Scientist: The target is D,D-heptose 1,7-bisphosphate phosphatase from Bacteroidota, possibly just one domain of it: MDFEIPKIDTSWTLFLDRDGVINKKLKNKYIKNIDEFEFLPNALEAIRLLSSCFHKIFIVTNQQGISKLLMTEDDLYKVHQHLLKEVKNFGGRIDAIYHAPELADENSIMRKPNIGMALKAKEEFPSIDFKKSIMIGDSISDMKFAKNLNMFGIFIGQSEKYFCIDSLMNLTKIL

The starting design is a 68-residue minibinder: DAARRARIRELERQIAALKRERRAYIEATYPGPGGPPFDPNRPDPVPKELARQRRALEQQLLALLLQQ

Structure prediction before any mutation:
């Protein structure tokens, strides 16, 4: 397979997973409040730099902790308001955050790898062209999400199947 | 396009109502923090019709969203 990162311009859209891309994952737990939310090293600076490269930047995140009754929609809202505030204070931009609260076994159209969150983003932001979009995530469901929409998928981690980077900051170095 | 957007919003409202109804069944069985944890070995307290209705509405929503 030929791993060529597309040549982008400022009309392109960036889609980001949240956990493991922007913030540290909790082992076997869901992030339920601001105290449990910790940005990964350089994530804020990376978002700042990427904000000048892309027309729109979105977060698309599966959050089944809500349907498991481990947290509420309001809990998640507060975490995301904190995330948005810190991104803005650091000079970056996130244009919208979409989440899927459904359990994995419900197979909701909203939960990645299904494409509902991206389709809602396009409904709200009609200029989105998925073929001129990058999806970054640390799971196979993120890569399948990208494939289902003809986005360019970038895997955070190591894989023989996908184009890989070690961190969001590394994307800024190869654009 | 106004009619399409209005239908999308109506479907989203209907799906949200079904999610609230589902949550009510779950909360009646698992009353929240400090109560018993979710147990997959217990009978599903949510009527099968509710899941079927949600899936049907989601397919209609998907079809409308794909029209853009």
């Amino acid at each position: 397979m030929d791993f060529e990162i597309p040549k982008i311009d400022t009309s392109w859209t960036l889609f980001l997973d949240r956990d493991g891309v922007i913030n540290k994952k909790l082992k076997n737990k869901y992030i339920k409040n601001i105290d449990e939310f910790e940005f990964l090293p350089n994530a804020l600076e990376a978002i700042r730099l990427l904000s000048s490269c892309f027309h729109k930047i979105f977060i698309v995140t599966n959050q089944q902790g809500i349907s498991k009754l481990l947290m509420t929609e309001d809990d998640l809202y507060k975490v995301h308001q904190h995330l948005l505030k810190e991104v803005k204070n650091f000079g970056g931009r996130i244009d919208a955050i979409y989440h899927a609260p459904e359990l994995a076994d419900e197979n909701s159209i909203m939960r990645k790898p299904n494409i509902g969150m991206a389709l809602k983003a396009k409904e709200e932001f009609p200029s989105i062209d998925f073929k001129k979009s990058i999806m970054i995530g640390d799971s196979i469901s993120d890569m399948k999400f990208a494939k289902n929409l003809n986005m360019f998928g970038i895997f955070i981690g190591q894989s023989e199947k996908y184009f890989c980077i070690d961190s969001l900051m590394n994307l800024t170095k190869i654009l | 396009d106004a009619a399409r957007r209005a239908r999308i919003r109506e479907l989203e409202r209907q799906i949200a109502a079904l999610k609230r109804e589902r949550r009510a069944y779950i909360e009646a069985t698992y009353p929240g923090p400090g109560g018993p944890p979710f147990d997959p070995n217990r009978p599903d307290p949510v009527p099968k019709e509710l899941a079927r209705q949600r899936r049907a509405l989601e397919q209609q929503l998907l079809a409308l969203l794909l029209q853009q």

Where does it sit?

Colleague: Its two helices lie across a nonpolar patch of the target, formed by Ile109 and Leu119 and flanked by charged Glu102, Glu106, Lys120 and Glu123. Every structure and every effect on binding here is computed by modelling the interface, not measured.

Scientist: The first mutant has I8L and L65W. Ile8, in the first helix, grazes the target's Glu123, while Leu65, in the second, rests on Leu119 and Glu123. What does the pair do to affinity?

Colleague: It is predicted to raise it, making this the current lead. Leu8 settles against Glu123, and Trp65 spreads over the target's Ile109, Met110, Gly116, Leu119 and Lys120. The broad ring plausibly covers more nonpolar surface, though neither edit is tested alone.

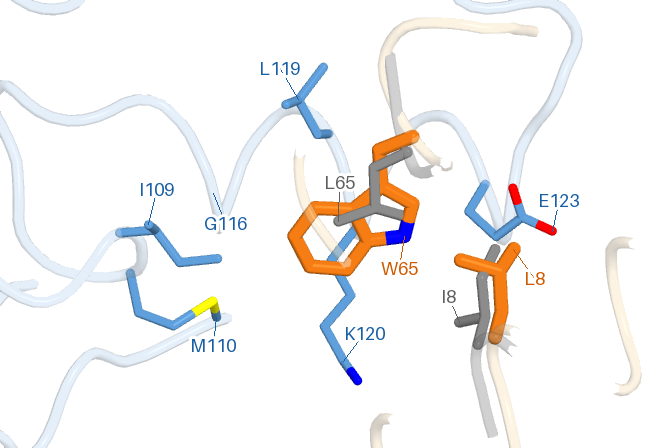
L65W and I8L near the target's Ile109, Met110, Leu119 and Glu123, with old side chains gray, new ones orange and target residues blue. Here and below, any dashes link polar atoms that lie close in one sampled model; the text follows the consensus of the predictions, so the two can differ.

Scientist: Next are E58Q and W65F, shrinking that ring. Glu58, in the second helix, hydrogen-bonds to the target's Ser108 and Ile109 backbone, close to like-charged Glu102. What is your verdict?

Colleague: Very unfavourable in the prediction, with no reliable placement of the binder. Glutamine may accept those hydrogen bonds less well, or phenylalanine may cover too little.

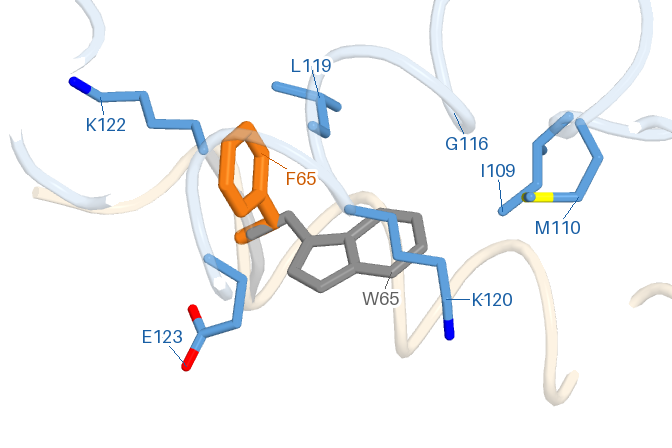
W65F laid onto the earlier pose, near the target's Ile109, Met110 and Leu119.

Scientist: Does E58R alone, reversing the charge beside the target's Glu102, leave binding unchanged?

Colleague: No, predicted binding falls sharply, and the pose is uncertain. Arginine might attract Glu102, but it cannot accept hydrogen bonds as glutamate does, which may matter more.

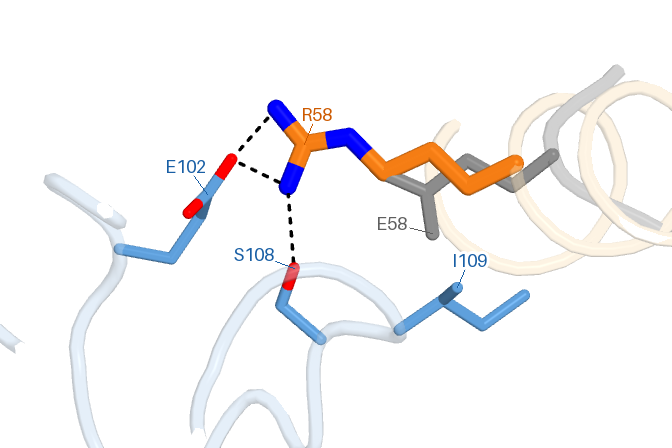
E58R beside the target's Glu102, Ser108 and Ile109.

Scientist: Take R22V with E58K. Arg22, in the first helix, forms a salt bridge with the target's Glu106, and Glu58 holds Ser108 and Ile109. Does the binder bind more or less avidly?

Colleague: Far less avidly, the model suggests, and it finds no dependable arrangement. Valine cannot form the bridge and lysine cannot accept the hydrogen bonds, so either could be responsible.

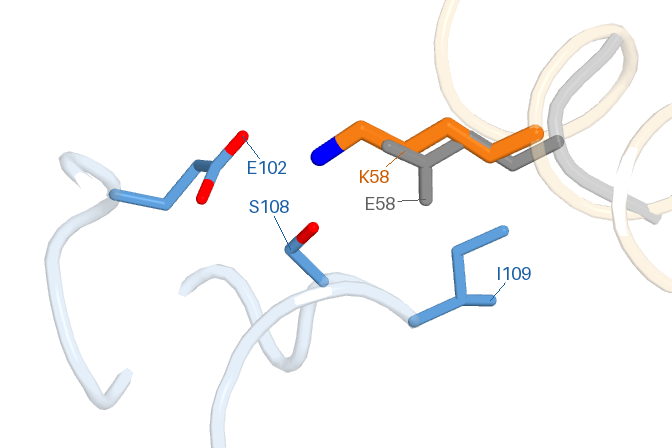
E58K laid onto the earlier pose, beside the target's Glu102, Ser108 and Ile109.

Scientist: What is the net effect of E12Y with E58V? Besides Glu58, this replaces first-helix Glu12, which pairs with the target's Lys120.

Colleague: A large predicted loss, again without a trustworthy pose. Removing both carboxylates probably sacrifices polar contacts on both helices.

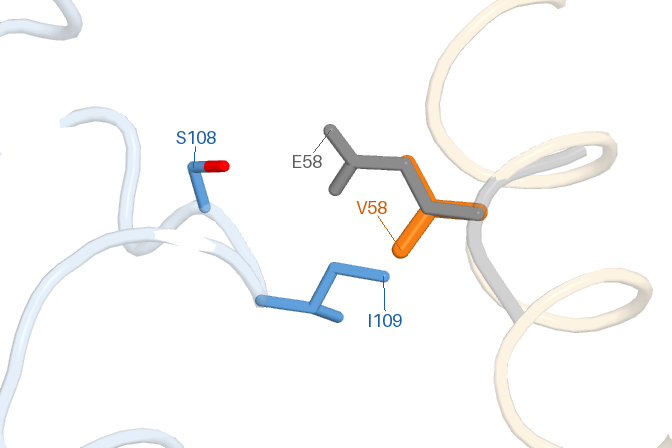
E58V beside the target's Ser108 and Ile109.

Scientist: Leu8 leans on the target's Glu123. What does L8W do to affinity?

Colleague: It lowers it in the model. Trp8 reaches the target's Lys120, Glu123 and Glu124, while the binder's loop residue Phe38 loses the target's Leu69. A bulky ring may suit this charged surface poorly and shift the binder.

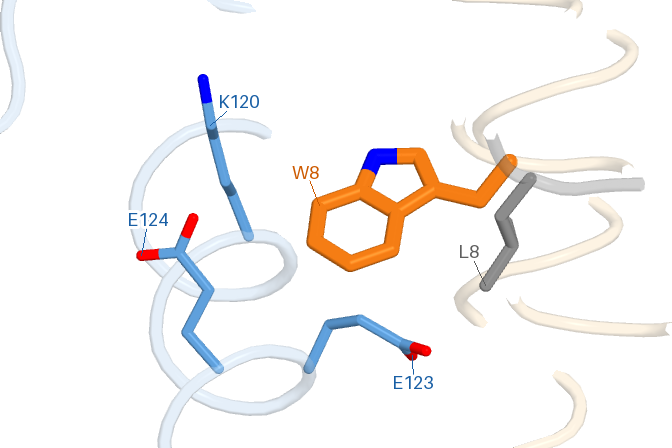
L8W near the target's Lys120, Glu123 and Glu124.

Scientist: Lys19, in the first helix, makes a salt bridge with the target's Glu102. How do you judge K19R?

Colleague: Strongly favourable by prediction, and it becomes the current lead. Arg19 keeps the bridge and also lies against the target's Pro101. The binder's Arg22 and Arg23 gain hydrogen bonds to the target's backbone at Ser67 and Met71, respectively, although Phe38 leaves Leu69. Arginine's flat, charged end probably seats this stretch of helix better.

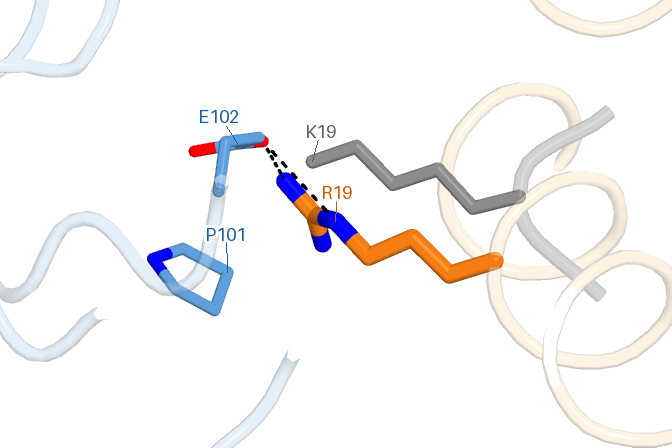
K19R beside the target's Pro101 and Glu102.

Scientist: Arg22 now touches the target's Ser67 and bonds to its backbone. Does R22S leave binding unchanged?

Colleague: No, computed binding drops steeply. Ser22 makes no lasting contact, and the binder's Arg23 loses its bond to Met71. Serine seems too short to span the gap.

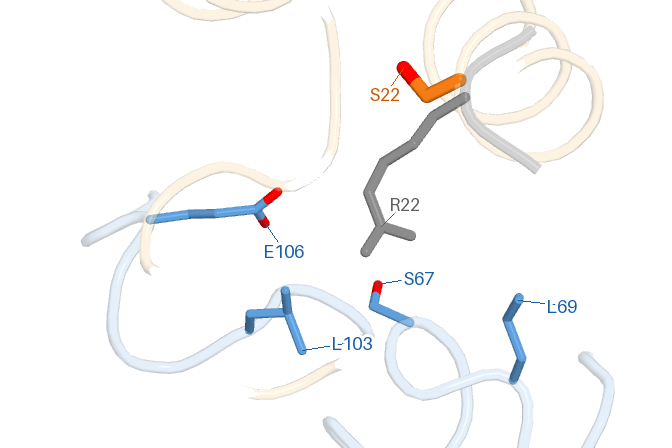
R22S near the target's Ser67, Leu69, Leu103 and Glu106.

Scientist: Arg4, early in the first helix, pairs with the target's Glu123. After R4A, is binding more or less avid?

Colleague: Apparently neither in the prediction, so the current lead stays. Ala4 is out of contact, but the binder's Arg9 takes up a bridge to Glu123, despite nearing the target's positive Lys120. That may compensate.

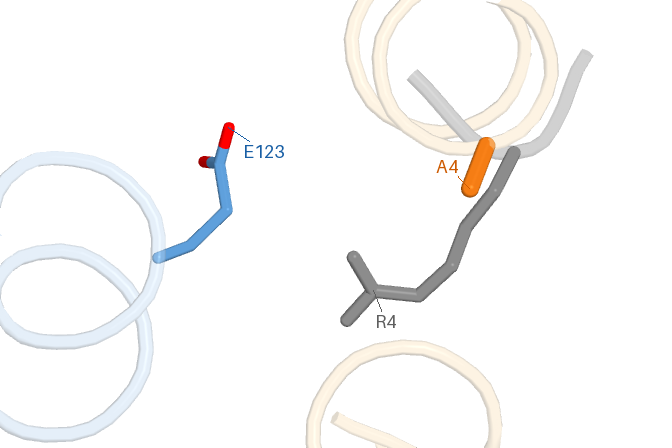
R4A near the target's Glu123.

Scientist: What is the net effect of R19L with L62Q? Arg19 holds the target's Pro101 and Glu102, and Leu62, in the second helix, sits against Ile109.

Colleague: A heavy loss is predicted. Leu19 only brushes Glu102, while Gln62 touches Ile109 and Leu119. The binder's Arg54 gains a bridge to Glu106, but its Glu12 loses Lys120 and its Arg22 loses Ser67. The missing charge at 19 may loosen the first helix, though Gln62 could contribute.

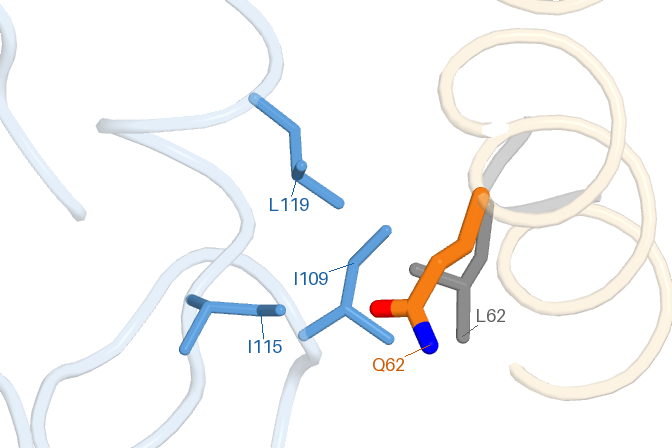
L62Q near the target's Ile109, Ile115 and Leu119.

Scientist: Now R19L comes with R4H, replacing the arginines that bridge to the target's Glu102 and Glu123. What happens to affinity?

Colleague: The model lowers it greatly and cannot place the binder with confidence. Since alanine is tolerated at 4, losing Arg19 is the likelier cause.

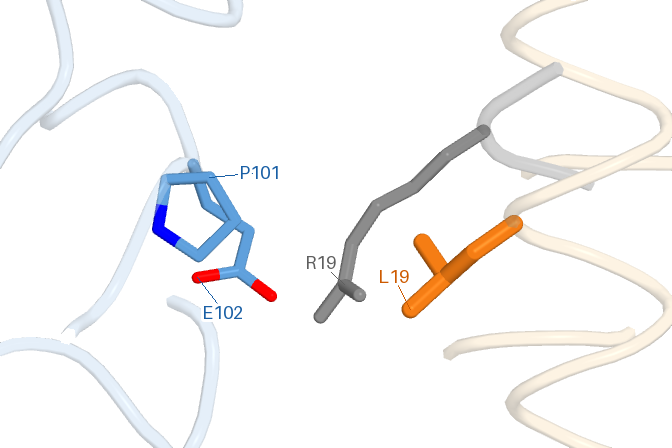
R19L beside the target's Pro101 and Glu102.

Scientist: E58F puts an aromatic ring where glutamate bonds to the target's Ser108 and Ile109. Your verdict?

Colleague: Highly unfavourable as computed, with no settled pose. The rigid ring forfeits those hydrogen bonds and may be awkward to fit.

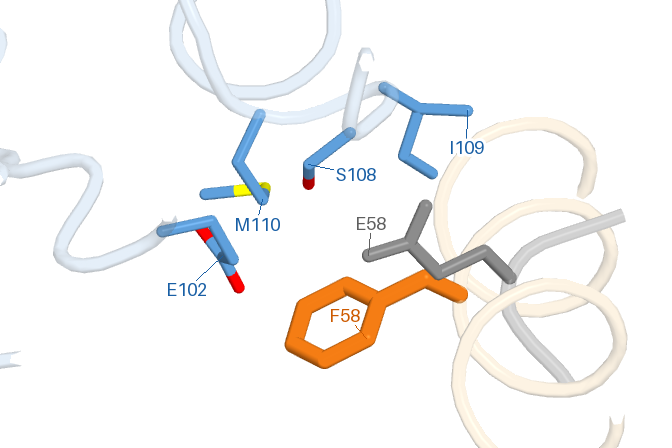
E58F laid onto the earlier pose, near the target's Glu102, Ser108, Ile109 and Met110.

Scientist: Consider E58M with Q68M. Glu58 has those same bonds, and Gln68, the binder's last residue, rests against the target's Lys122. Is binding unchanged?

Colleague: No, it is expected to fall a long way, and the placement is unreliable. Both positions lose polar groups, but without a pose the cause stays open.

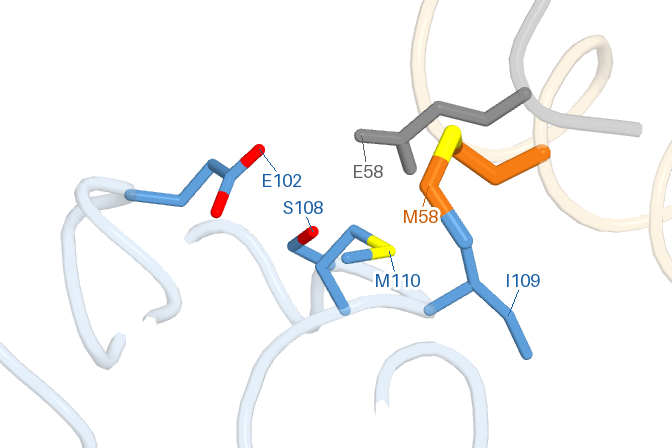
E58M near the target's Glu102, Ser108, Ile109 and Met110.

Scientist: Leu62 lies against the target's Ile109. After L62I, does the binder hold more or less avidly?

Colleague: Less avidly, by prediction. Ile62 hardly reaches Ile109, and the binder's Leu61 and Trp65 lose it too, though its Pro36 gains the target's Leu69. Branching close to the backbone probably disturbs the fit around Ile109.

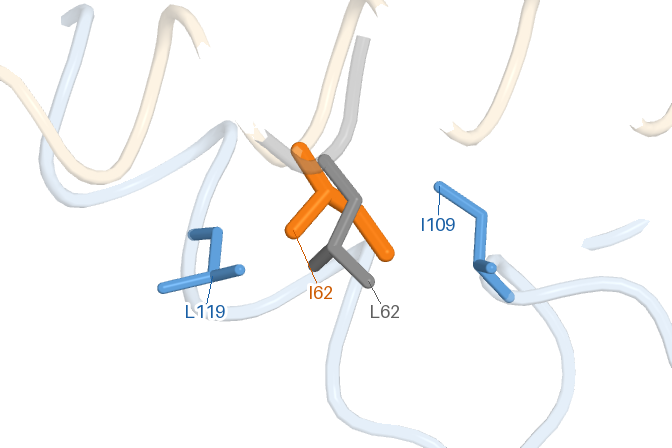
L62I near the target's Ile109 and Leu119.

Scientist: What is the net effect of E12M with R54S? Glu12 pairs with the target's Lys120, and Arg54, in the second helix, skims Glu106 and Ser108.

Colleague: A large computed loss. Met12 just grazes Lys120, and Ser54 has no steady partner. The binder's Arg22 and Arg23 also lose the target's Ser67 and Ile66. The broken salt bridge is a plausible cause, but the edits aren't separated.

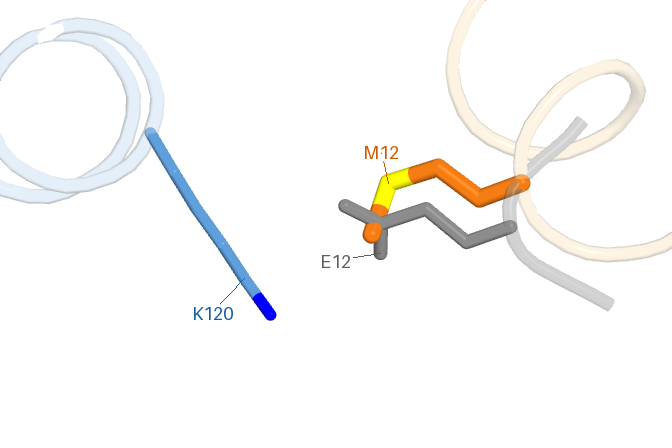
E12M beside the target's Lys120.

Scientist: Next come L8I and P47I. Leu8 touches the target's Glu123, while Pro47, in the second helix, has no stable target contact. What do they do to affinity?

Colleague: They are predicted to raise it, and both enter the current lead. Ile8 still touches Glu123, and Ile47 stays clear of the target. The binder's Arg23, Phe38 and Pro40 gain the target's Thr72, Leu69 and Leu103, respectively, while its Leu61 loses Ile109. Replacing proline might reposition the nearby loop, but the edited residues' own contacts don't explain the gain.

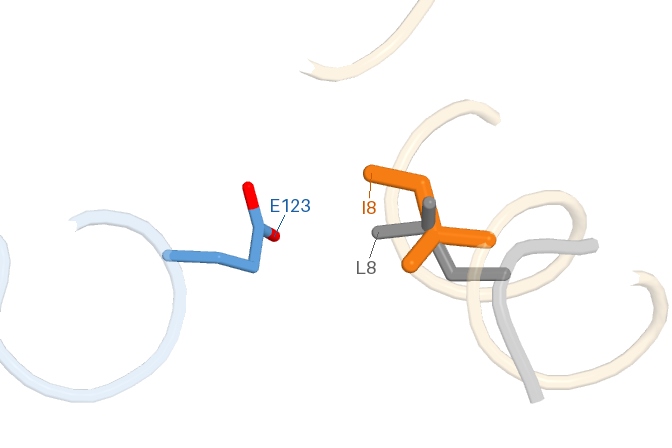
L8I beside the target's Glu123.

Scientist: How would you rate R19P with E58A? Arg19 engages the target's Pro101 and Glu102, and Glu58 engages Ser108 and Ile109.

Colleague: Very unfavourable, the model says. Pro19 loses contact, and Ala58 keeps only a touch on Ile109. The binder's Arg22, Arg23 and Phe38 also lose contacts. Polar links vanish from both helices, and proline may distort the first.

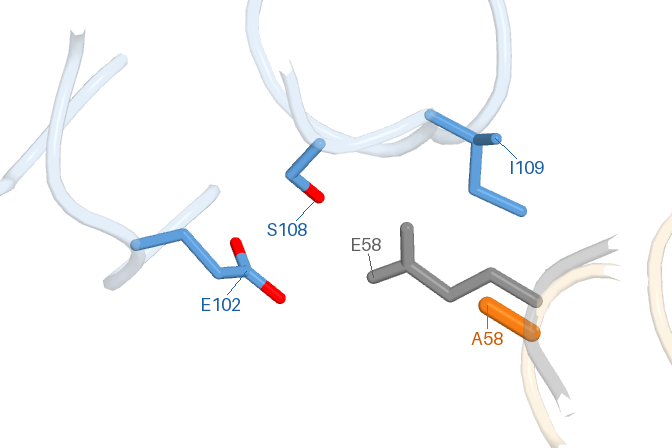
E58A beside the target's Glu102, Ser108 and Ile109.

Scientist: Take E58M with L62K. Both old residues touch the target's Ile109, and Glu58 supplies its hydrogen bonds. Is binding unchanged?

Colleague: Yes, essentially unchanged in the prediction, so the current lead stays. Met58 and Lys62 both lie against Ile109, while the binder's Arg54 stops resting on Glu102 and its Trp65 loses Ile109. Long, flexible chains may substitute packing for hydrogen bonds, so Glu58 is not indispensable. The contacts don't explain why methionine is tolerated here but fares badly alongside Q68M in an earlier lead.

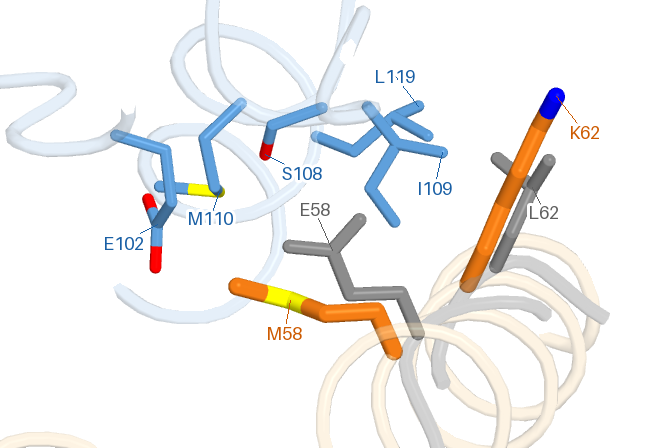
E58M and L62K near the target's Glu102, Ser108, Ile109, Met110 and Leu119.

Scientist: Which design is best overall?

Colleague: The one carrying K19R, P47I and L65W, with position 8 back at isoleucine. It is predicted to bind far better than the start, with a confidently modelled interface: DAARRARIRELERQIAALRRERRAYIEATYPGPGGPPFDPNRPDPVIKELARQRRALEQQLLALWLQQ

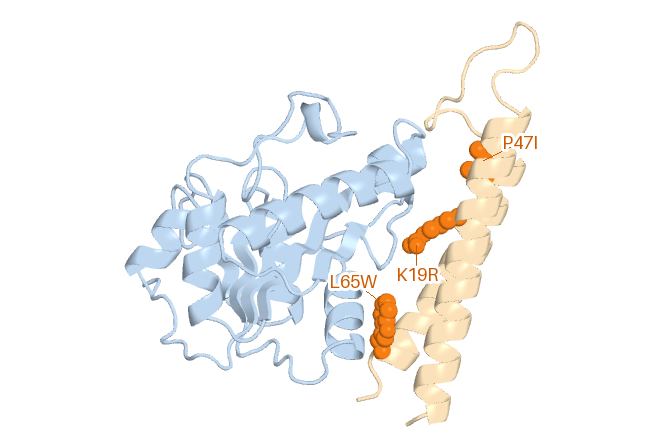
The final complex, with the target pale blue, the binder pale orange and side chains that differ from the start as orange spheres.

Scientist: So what does this target want from a binder?

Colleague: The predictions favour nonpolar cover around the target's Ile109 and Leu119, flanked by polar contacts. On the binder, the clearest preferences are arginine at 19 for the target's Pro101 and Glu102, and arginine at 22 to reach Ser67. Glutamate is the safest choice at 58, bonding to Ser108 and the Ile109 backbone; only methionine paired with Lys62 matches it.

They also favour a broad tryptophan at 65 over the nonpolar patch, glutamate at 12 facing the target's Lys120, and isoleucine at 47, though that evidence comes from paired edits. Leucine suits 62, a medium aliphatic chain suits 8, and Arg4 appears expendable. The predictions argue against tryptophan at 8, isoleucine at 62, a short side chain at 22, removing the charge at 19, and placing a positive charge or an aromatic ring at 58.